# A helical minibinder against a bacterial DUF222 domain-containing protein

The starting design is an 80-residue minibinder that lays two helices, joined by an acidic loop, across a mostly helical surface of a bacterial DUF222 domain-containing protein. Binding has not been measured: every structure and effect described here is a computational prediction.

Target sequence: MNEAVAAELVRMADEDQQMRRKMQAVHEELRAIDARNTERLRAMVAEIGWPTRSKVGPAAEHVAWLLVQHADHNVAFQRHCLALMERESGDEVCANHLAYLEDRIRVAEGRPQRYGTQLNMTDHGLDVKELEDPANVDERRQRVGLEPIAEYIKRARGSAS

Starting binder sequence: MEFDKDFEKEFKEFFELFEFLFLRFIQFDLTAPDDDDDDDDDDFDEFYDYFNSQMRGLLERLFDIFADFFMRFFDRLLRR

Computed backbone of the complex, before any changes:
Amino acid sequence: MNEAVAAELVRMADEDQQMRRKMQAVHEELRAIDARNTERLRAMVAEIGWPTRSKVGPAAEHVAWLLVQHADHNVAFQRHCLALMERESGDEVCANHLAYLEDRIRVAEGRPQRYGTQLNMTDHGLDVKELEDPANVDERRQRVGLEPIAEYIKRARGSAS
Amino acid sequence: MEFDKDFEKEFKEFFELFEFLFLRFIQFDLTAPDDDDDDDDDDFDEFYDYFNSQMRGLLERLFDIFADFFMRFFDRLLRR
Repeated sequence: MNEAVAAELVRMADEDQQMRRKMQAVHEELRAIDARNTERLRAMVAEIGWPTRSKVGPAAEHVAWLLVQHADHNVAFQRHCLALMERESGDEVCANHLAYLEDRIRVAEGRPQRYGTQLNMTDHGLDVKELEDPANVDERRQRVGLEPIAEYIKRARGSAS
Repeated sequence: MEFDKDFEKEFKEFFELFEFLFLRFIQFDLTAPDDDDDDDDDDFDEFYDYFNSQMRGLLERLFDIFADFFMRFFDRLLRR
């Protein structure tokens, strides 16, 4: 029997299991953070409605929007928040926040994006996920205060480096 | 080849989690408010720093896990 080879194989198997447990722990911690933040935001929304700029200030409104973006596990809640935000004036909620959230929901539902705000990693770097009517996307983006999509992709690729 | 379906599965799971966390950072950077003169919002800055540090900590842990895996895999290849 080759005891050295057998011992090495056992060590290799143990190392693989340790790596797998560590990755699982990271994944579980991320889920817990998102779930906790989503529940806190849900309670706030139930009490005061969408946390608009006049209610909580522009910084807190931006944070509330970020937290809804991260509620990927609860698309129904994201849709609820989008509907609330759509009722607000442009002074209370940024039009580009609506565009980002709509695209997030569409991607979660397997639908093409309207504004091209959601990215993925490709062999050619960061790029936008599937896009509805790509020839006219910049007109849609301009209406909600977003830069042309080519500039957005260039900026995203610069940020990743 | 029957080459290590477990390795392919582990790499796929790592890449998906890495991509998810990495894209969260990219969106954070791309949507950060412009540097404006609202200099008295200490509560927002604290929240922003706390939130960002949590996500960065998770990404750094993920990189460390993969680096250990890659180094061990690379060592095995060199011993051939």

Both binder helices rest on the target helix bearing Met19, Met23, Val26 and Leu30. Around this hydrophobic strip, binder arginines pair with target acids: Arg24 with Asp34, Arg61 with Glu29, and Arg72 and Arg76 with Glu15. Near the end of binder helix 1, Ile26 and Leu30 reach a second target patch that includes Leu126, Tyr152, Ala156 and Ala160. Each mutant is made from, and compared with, the parent sequence, meaning the best design so far.

(1) When R24M/R76Q is applied, contact with the target is expected to weaken. In binder helix 1, Met24 still lies against target His70 but cannot reproduce the arginine's salt bridge to Asp34. In helix 2, Gln76 gives up the bridge to target Glu15 and only grazes Met12. Binder Phe51 also leaves target His70. The lost charge pairs are a likely cause, though their shares cannot be separated. Neither replacement is kept.

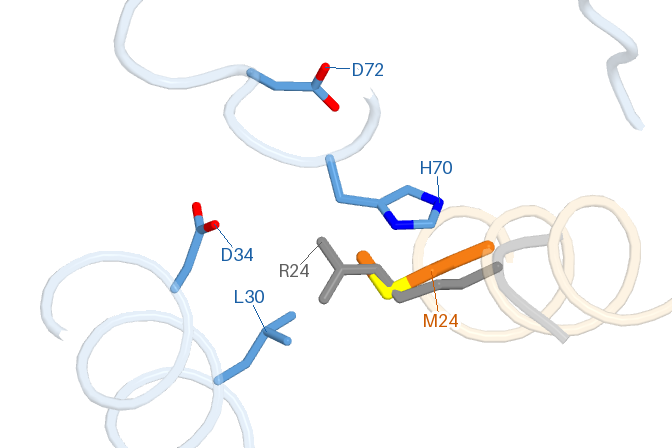
R24M beside target Leu30, Asp34, His70 and Asp72, with the old side chain in gray, the new one in orange and target residues in blue. The close-ups each come from a single predicted structure, whose polar contacts are dashed; the discussion ignores those that don't recur across predictions.

(2) For the E19S/F69D mutant, the predicted strength of binding stays about the same. Binder Ser19 touches target Met121 without the backbone hydrogen bond that glutamate makes, and binder Asp69 takes over the phenylalanine's contact with target Met19. Elsewhere, binder Leu62 gains target Met23, while binder Gln27 loses its hydrogen bond to target Arg104. Neither the Glu19 bond nor the Phe69 ring appears essential. The parent sequence is retained.

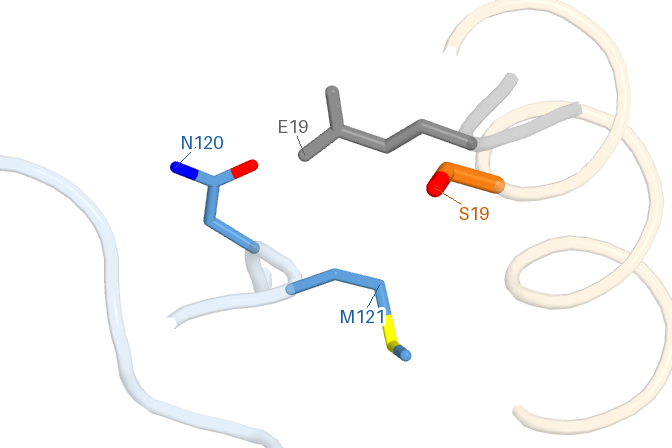
E19S with target Asn120 and Met121.

(3) Relative to the parent sequence, F28D/L30P greatly weakens the predicted association. In the parent, binder Phe28 covers target Leu66, and binder Leu30 nestles among target Tyr152, Arg155 and Ala156, with a backbone hydrogen bond to Arg155. The mutant cannot be placed reliably on the target and is dropped. Aspartate would put a charge against a hydrophobic surface, and proline probably distorts the end of helix 1; either could account for the loss.

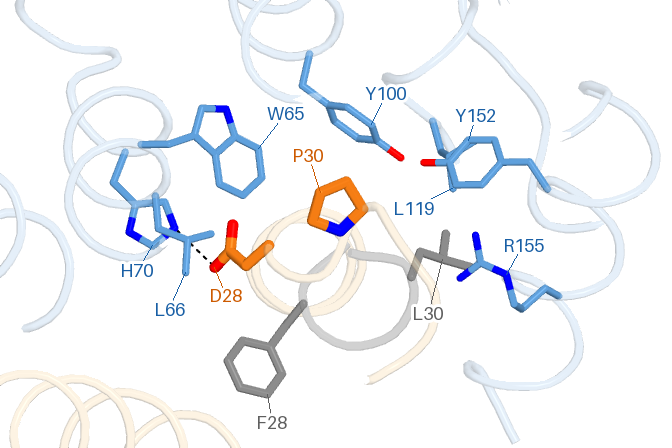
L30P and F28D among target Trp65, Leu66, Tyr100, Tyr152 and Arg155.

(4) With R24E/F47A applied, modelled contact with the target weakens. The new binding geometry is uncertain, so only the old contacts offer an explanation. Glutamate at binder position 24 would face target Asp34 with a like charge, and alanine at 47 removes the helix 2 ring that rests on target Val63. Both replacements are discarded.

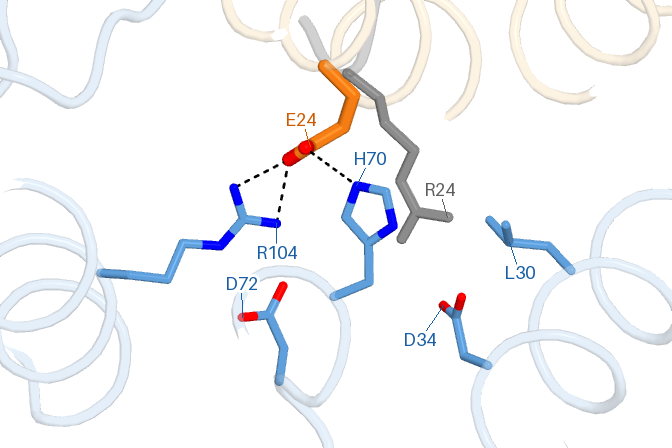
R24E with target Asp34, His70, Asp72 and Arg104.

(5) For L62I/R72I, computed binding strength holds roughly level. Binder Leu62 only brushes target Met23, whereas Ile62 settles against Val26. Binder Ile72 touches target Glu15 and Met19 but forms no salt bridge. New contacts may compensate, including a bridge from binder Arg79 to target Glu8 and a hydrogen bond from binder Arg76 to the backbone of target Met12. The parent sequence stands.

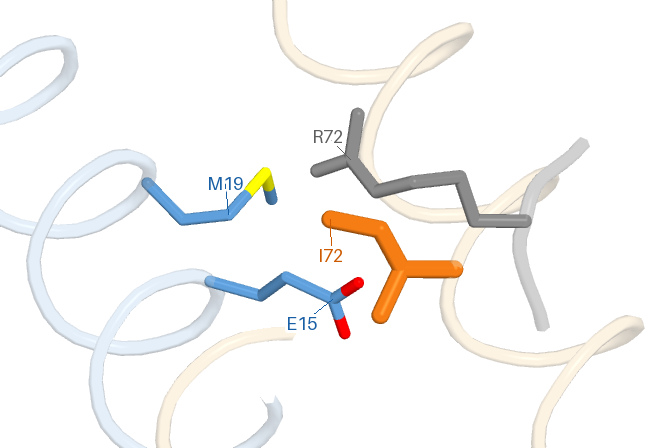
R72I next to target Glu15 and Met19.

(6) Compared with the parent sequence, L21A/I65Y sharply weakens the modelled association. In the parent, binder Leu21 meets target Leu30, and binder Ile65 fits among target Met19, Lys22 and Met23. No dependable arrangement emerges for the mutant, which is set aside. Tyrosine may be too bulky for the isoleucine's site, while alanine takes hydrophobic surface away from helix 1.

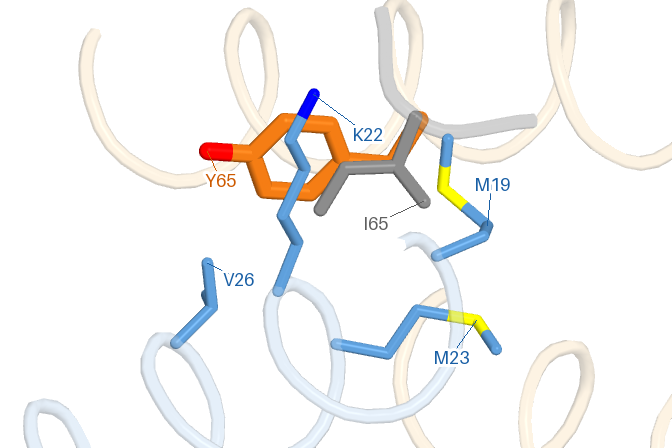
I65Y among target Met19, Lys22, Met23 and Val26.

(7) When L62W/I65F is introduced, the hold on the target is predicted to weaken. Both positions lie on binder helix 2 near target Met23, and the mutant's contacts cannot be assigned with confidence. Two large rings a turn apart plausibly crowd the target helix. This agrees with mutant 6, although neither tests an aromatic residue at 65 alone. The parent sequence is unchanged.

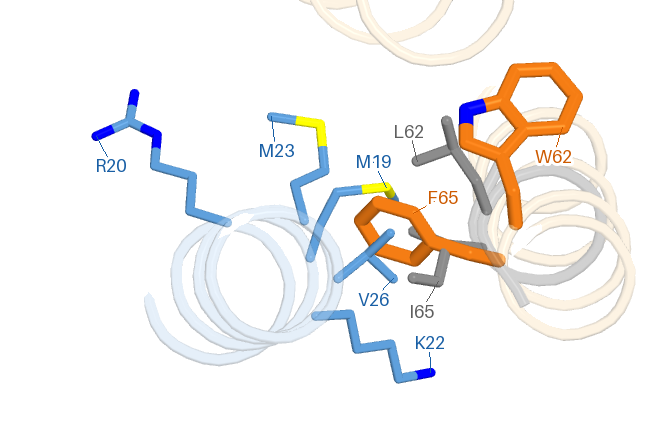
I65F and L62W with target Met19, Lys22, Met23 and Val26.

(8) For the F44V/Q54N mutant, predicted binding persists at about the same strength. Binder Val44 loses the phenylalanine's contacts with target Ala59 and Val63, and the shorter Asn54 scarcely reaches target Ile33. The bridge from binder Arg72 to target Glu15 also disappears. These contacts seem to contribute little, but trimming them brings no gain, and the replacements are not kept.

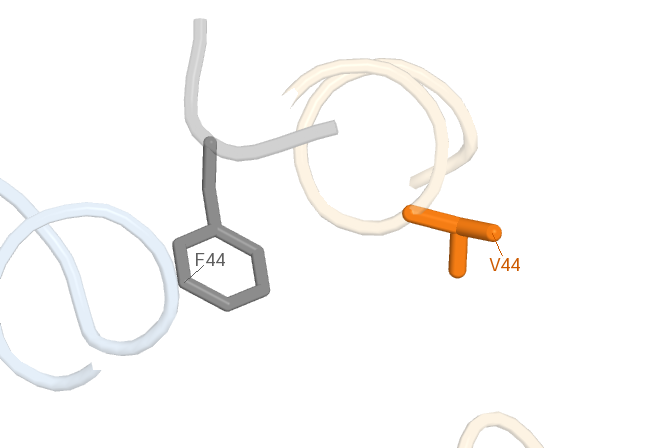
F44V, with the old binder laid onto the new pose and no target residue near enough to draw.

(9) Relative to the parent sequence, R24H/F47L weakens the computed association. Binder His24 touches target Leu30 and His70 and hydrogen-bonds to Asp34, while binder Leu47 meets target Ala59 and Val63. Despite some new packing elsewhere, binder Ile26 loses target Leu126 and Ala160, and binder Phe51 loses target His70. A short, mostly neutral histidine is probably a poor substitute for arginine beside Asp34. Mutants 1 and 4 point the same way, though each carries a second replacement too. Arg24 and Phe47 stay.

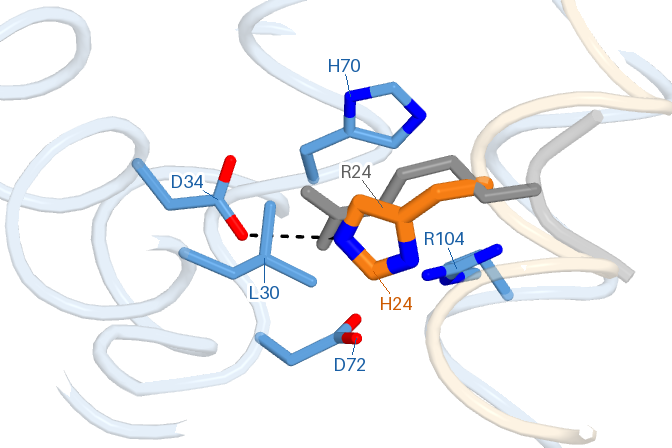
R24H with target Leu30, Asp34, His70 and Asp72.

(10) When E10S/L30W/D41I is applied, contact with the target is expected to weaken greatly. In the parent, binder Glu10 touches target Met19 and sits near the like charge of Asp16, while binder Asp41 hardly reaches target Ala59. The mutant has no trustworthy placement and is discarded. One suspect is tryptophan at binder position 30, which may not fit the leucine's site by target Tyr152 and Ala156, but the other replacements could contribute.

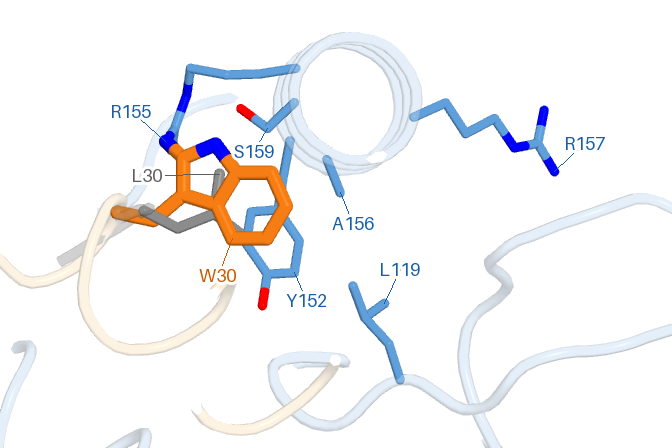
L30W with target Leu119, Tyr152, Arg155 and Ala156.

(11) For K9E/I26P, predicted binding strength shrinks sharply. Reversing the charge of binder Lys9 should in principle relieve repulsion from target Arg20. Proline at 26, however, removes the side chain that meets target Leu126, Ser159 and Ala160, and cannot donate a helical backbone hydrogen bond. Disruption of helix 1 is the likelier explanation, though the mutant complex is too uncertain to confirm it. Neither replacement is carried forward.

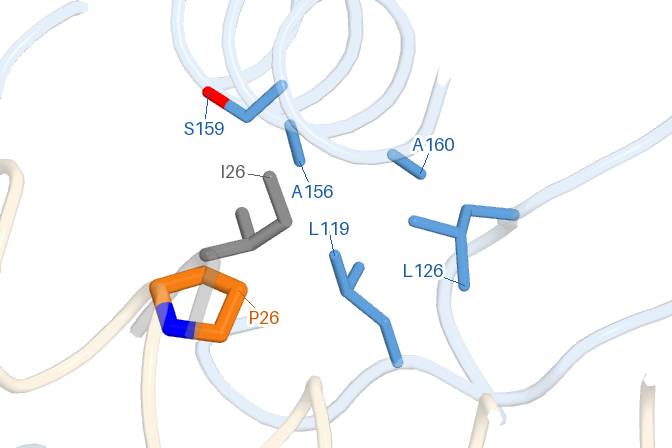
I26P near target Leu126, Ala156, Ser159 and Ala160.

(12) Against the parent sequence, P33V/F51H/R72V leaves the modelled association essentially unaltered. In the binder loop, Val33 loses the proline's contact with target His62. Binder His51 stays on target His70 and adds a hydrogen bond to it, while binder Val72 touches target Glu15 without a salt bridge. Bridges appear from binder Arg24 to target Asp72 and from binder Arg79 to target Glu8. Gains and losses apparently cancel, and the starting design remains the parent.

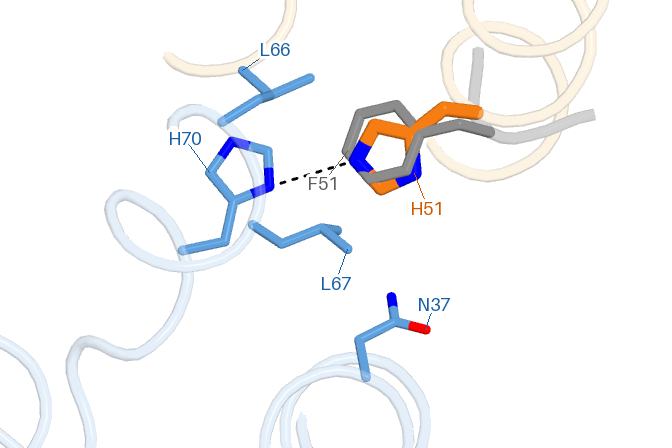
F51H with target Asn37, Leu66, Leu67 and His70.

(13) When E19I/Q27Y/D68E is applied, contact with the target is predicted to strengthen. Binder Tyr27 trades the glutamine's hydrogen bond to target Arg104 for packing against Gln118 and Leu119 and a hydrogen bond to the Leu119 backbone. Binder Glu68, a methylene longer than aspartate, forms a new salt bridge with target Lys22. Binder Ile19 keeps touching target Met121 but loses the hydrogen bond, and binder Arg24 gains target Asp72 and the His70 backbone. The greater reach of Tyr27 and Glu68 plausibly helps, though neither is tested alone. All three replacements enter the parent sequence.

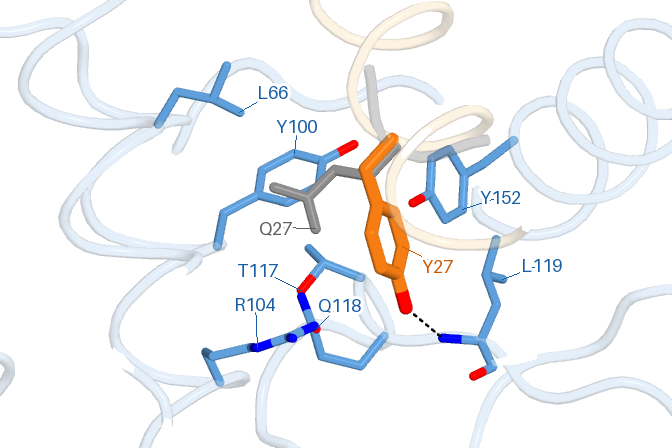
Q27Y with target Arg104, Thr117, Gln118 and Leu119.

(14) For the F20I/L62M mutant, computed binding strength grows by a large margin. The local contacts do not explain this: binder Ile20 loses the phenylalanine's contact with target Leu30, and binder Met62 touches only target Val26, where the current parent's leucine also meets Met23. Farther away, binder Phe3 and Phe7 gain target Asp16, and Phe7 also gains Met19. Binder Glu10 is no longer close to the like charge of target Asp16, although binder Glu13 loses a bridge to target Arg20 and binder Leu21 leaves target Leu30. The pair may let the binder's N-terminal end seat better. Both replacements join the parent sequence.

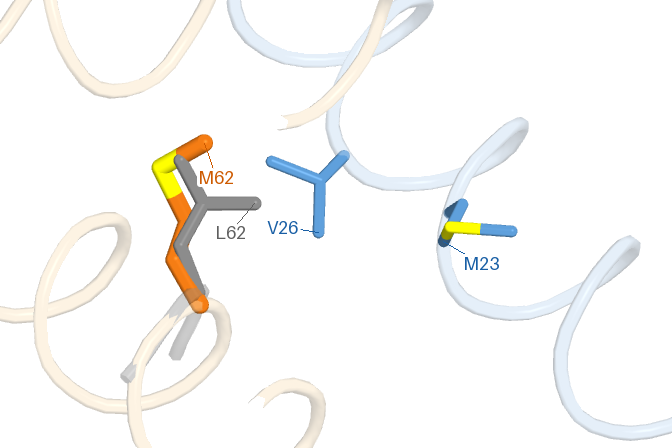
L62M beside target Met23 and Val26.

(15) Relative to the parent sequence, F7I/I26H/E68P greatly weakens the predicted association. Binder Ile7 loses the phenylalanine's broad contact with target Asp16, Met19, Arg20 and Met23, and nearby binder Phe3, Phe11 and Phe14 also lose contacts. Binder Pro68 gives up target Met19 and the Lys22 bridge, and may bend helix 2. Binder His26 keeps the isoleucine's partners and adds a hydrogen bond to the backbone of target Ala156, so the damage more likely comes from positions 7 and 68. The mutant is dropped.

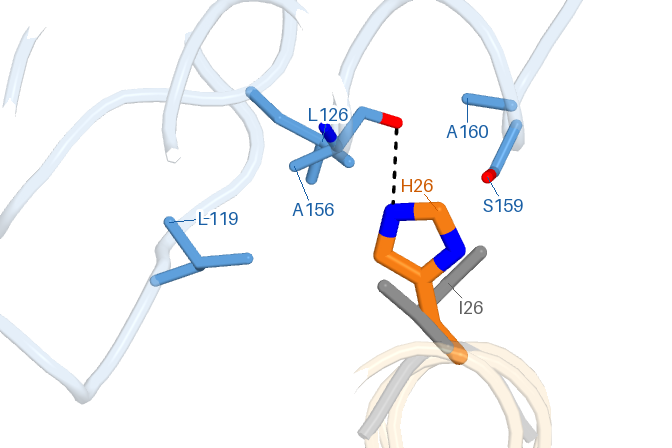
I26H with target Leu126, Ala156, Ser159 and Ala160.

The best design overall is mutant 14, which carries E19I/F20I/Q27Y/L62M/D68E. Its interface is modelled with confidence, and it is predicted to bind far better than the starting design.

Final binder sequence: MEFDKDFEKEFKEFFELFIILFLRFIYFDLTAPDDDDDDDDDDFDEFYDYFNSQMRGLLERMFDIFAEFFMRFFDRLLRR

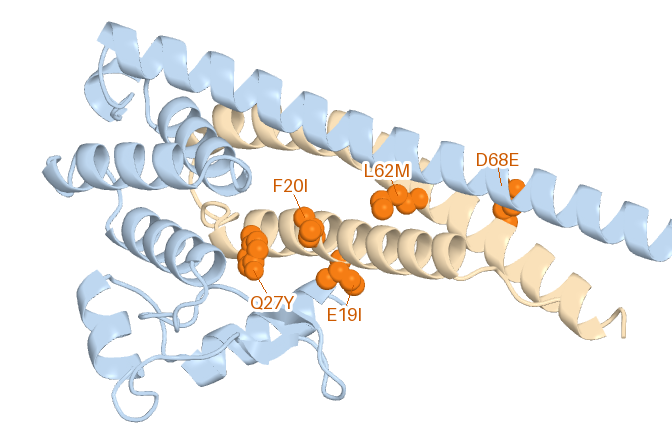
The whole final complex, with the target in pale blue, the binder in pale orange and the side chains that differ from the start as orange spheres.

Against this target, the predictions favor a binder that covers the strip from target Met19 to Leu30 with hydrophobic side chains: phenylalanines at binder positions 7, 11 and 14, leucines at 17 and 58, and non-aromatic residues such as Met62 and Ile65. They favor complementary charges along that strip, with binder Arg24 at target Asp34, binder Arg61 at target Glu29 and binder Glu68 at target Lys22. At the end of helix 1, the preferred design has Tyr27 reaching the target strand at Leu119, flanked by the binder's hydrophobic Ile26, Phe28 and Leu30. Ile20 is favored in combination with Met62, while binder positions 19, 33, 44, 51, 54, 69 and 72 appear more tolerant. Since every mutant combines replacements, these single-position preferences are inferences. The predictions argue against replacing Arg24, putting an acid at 28, placing large rings at 30, 62 or 65, and introducing proline into either helix.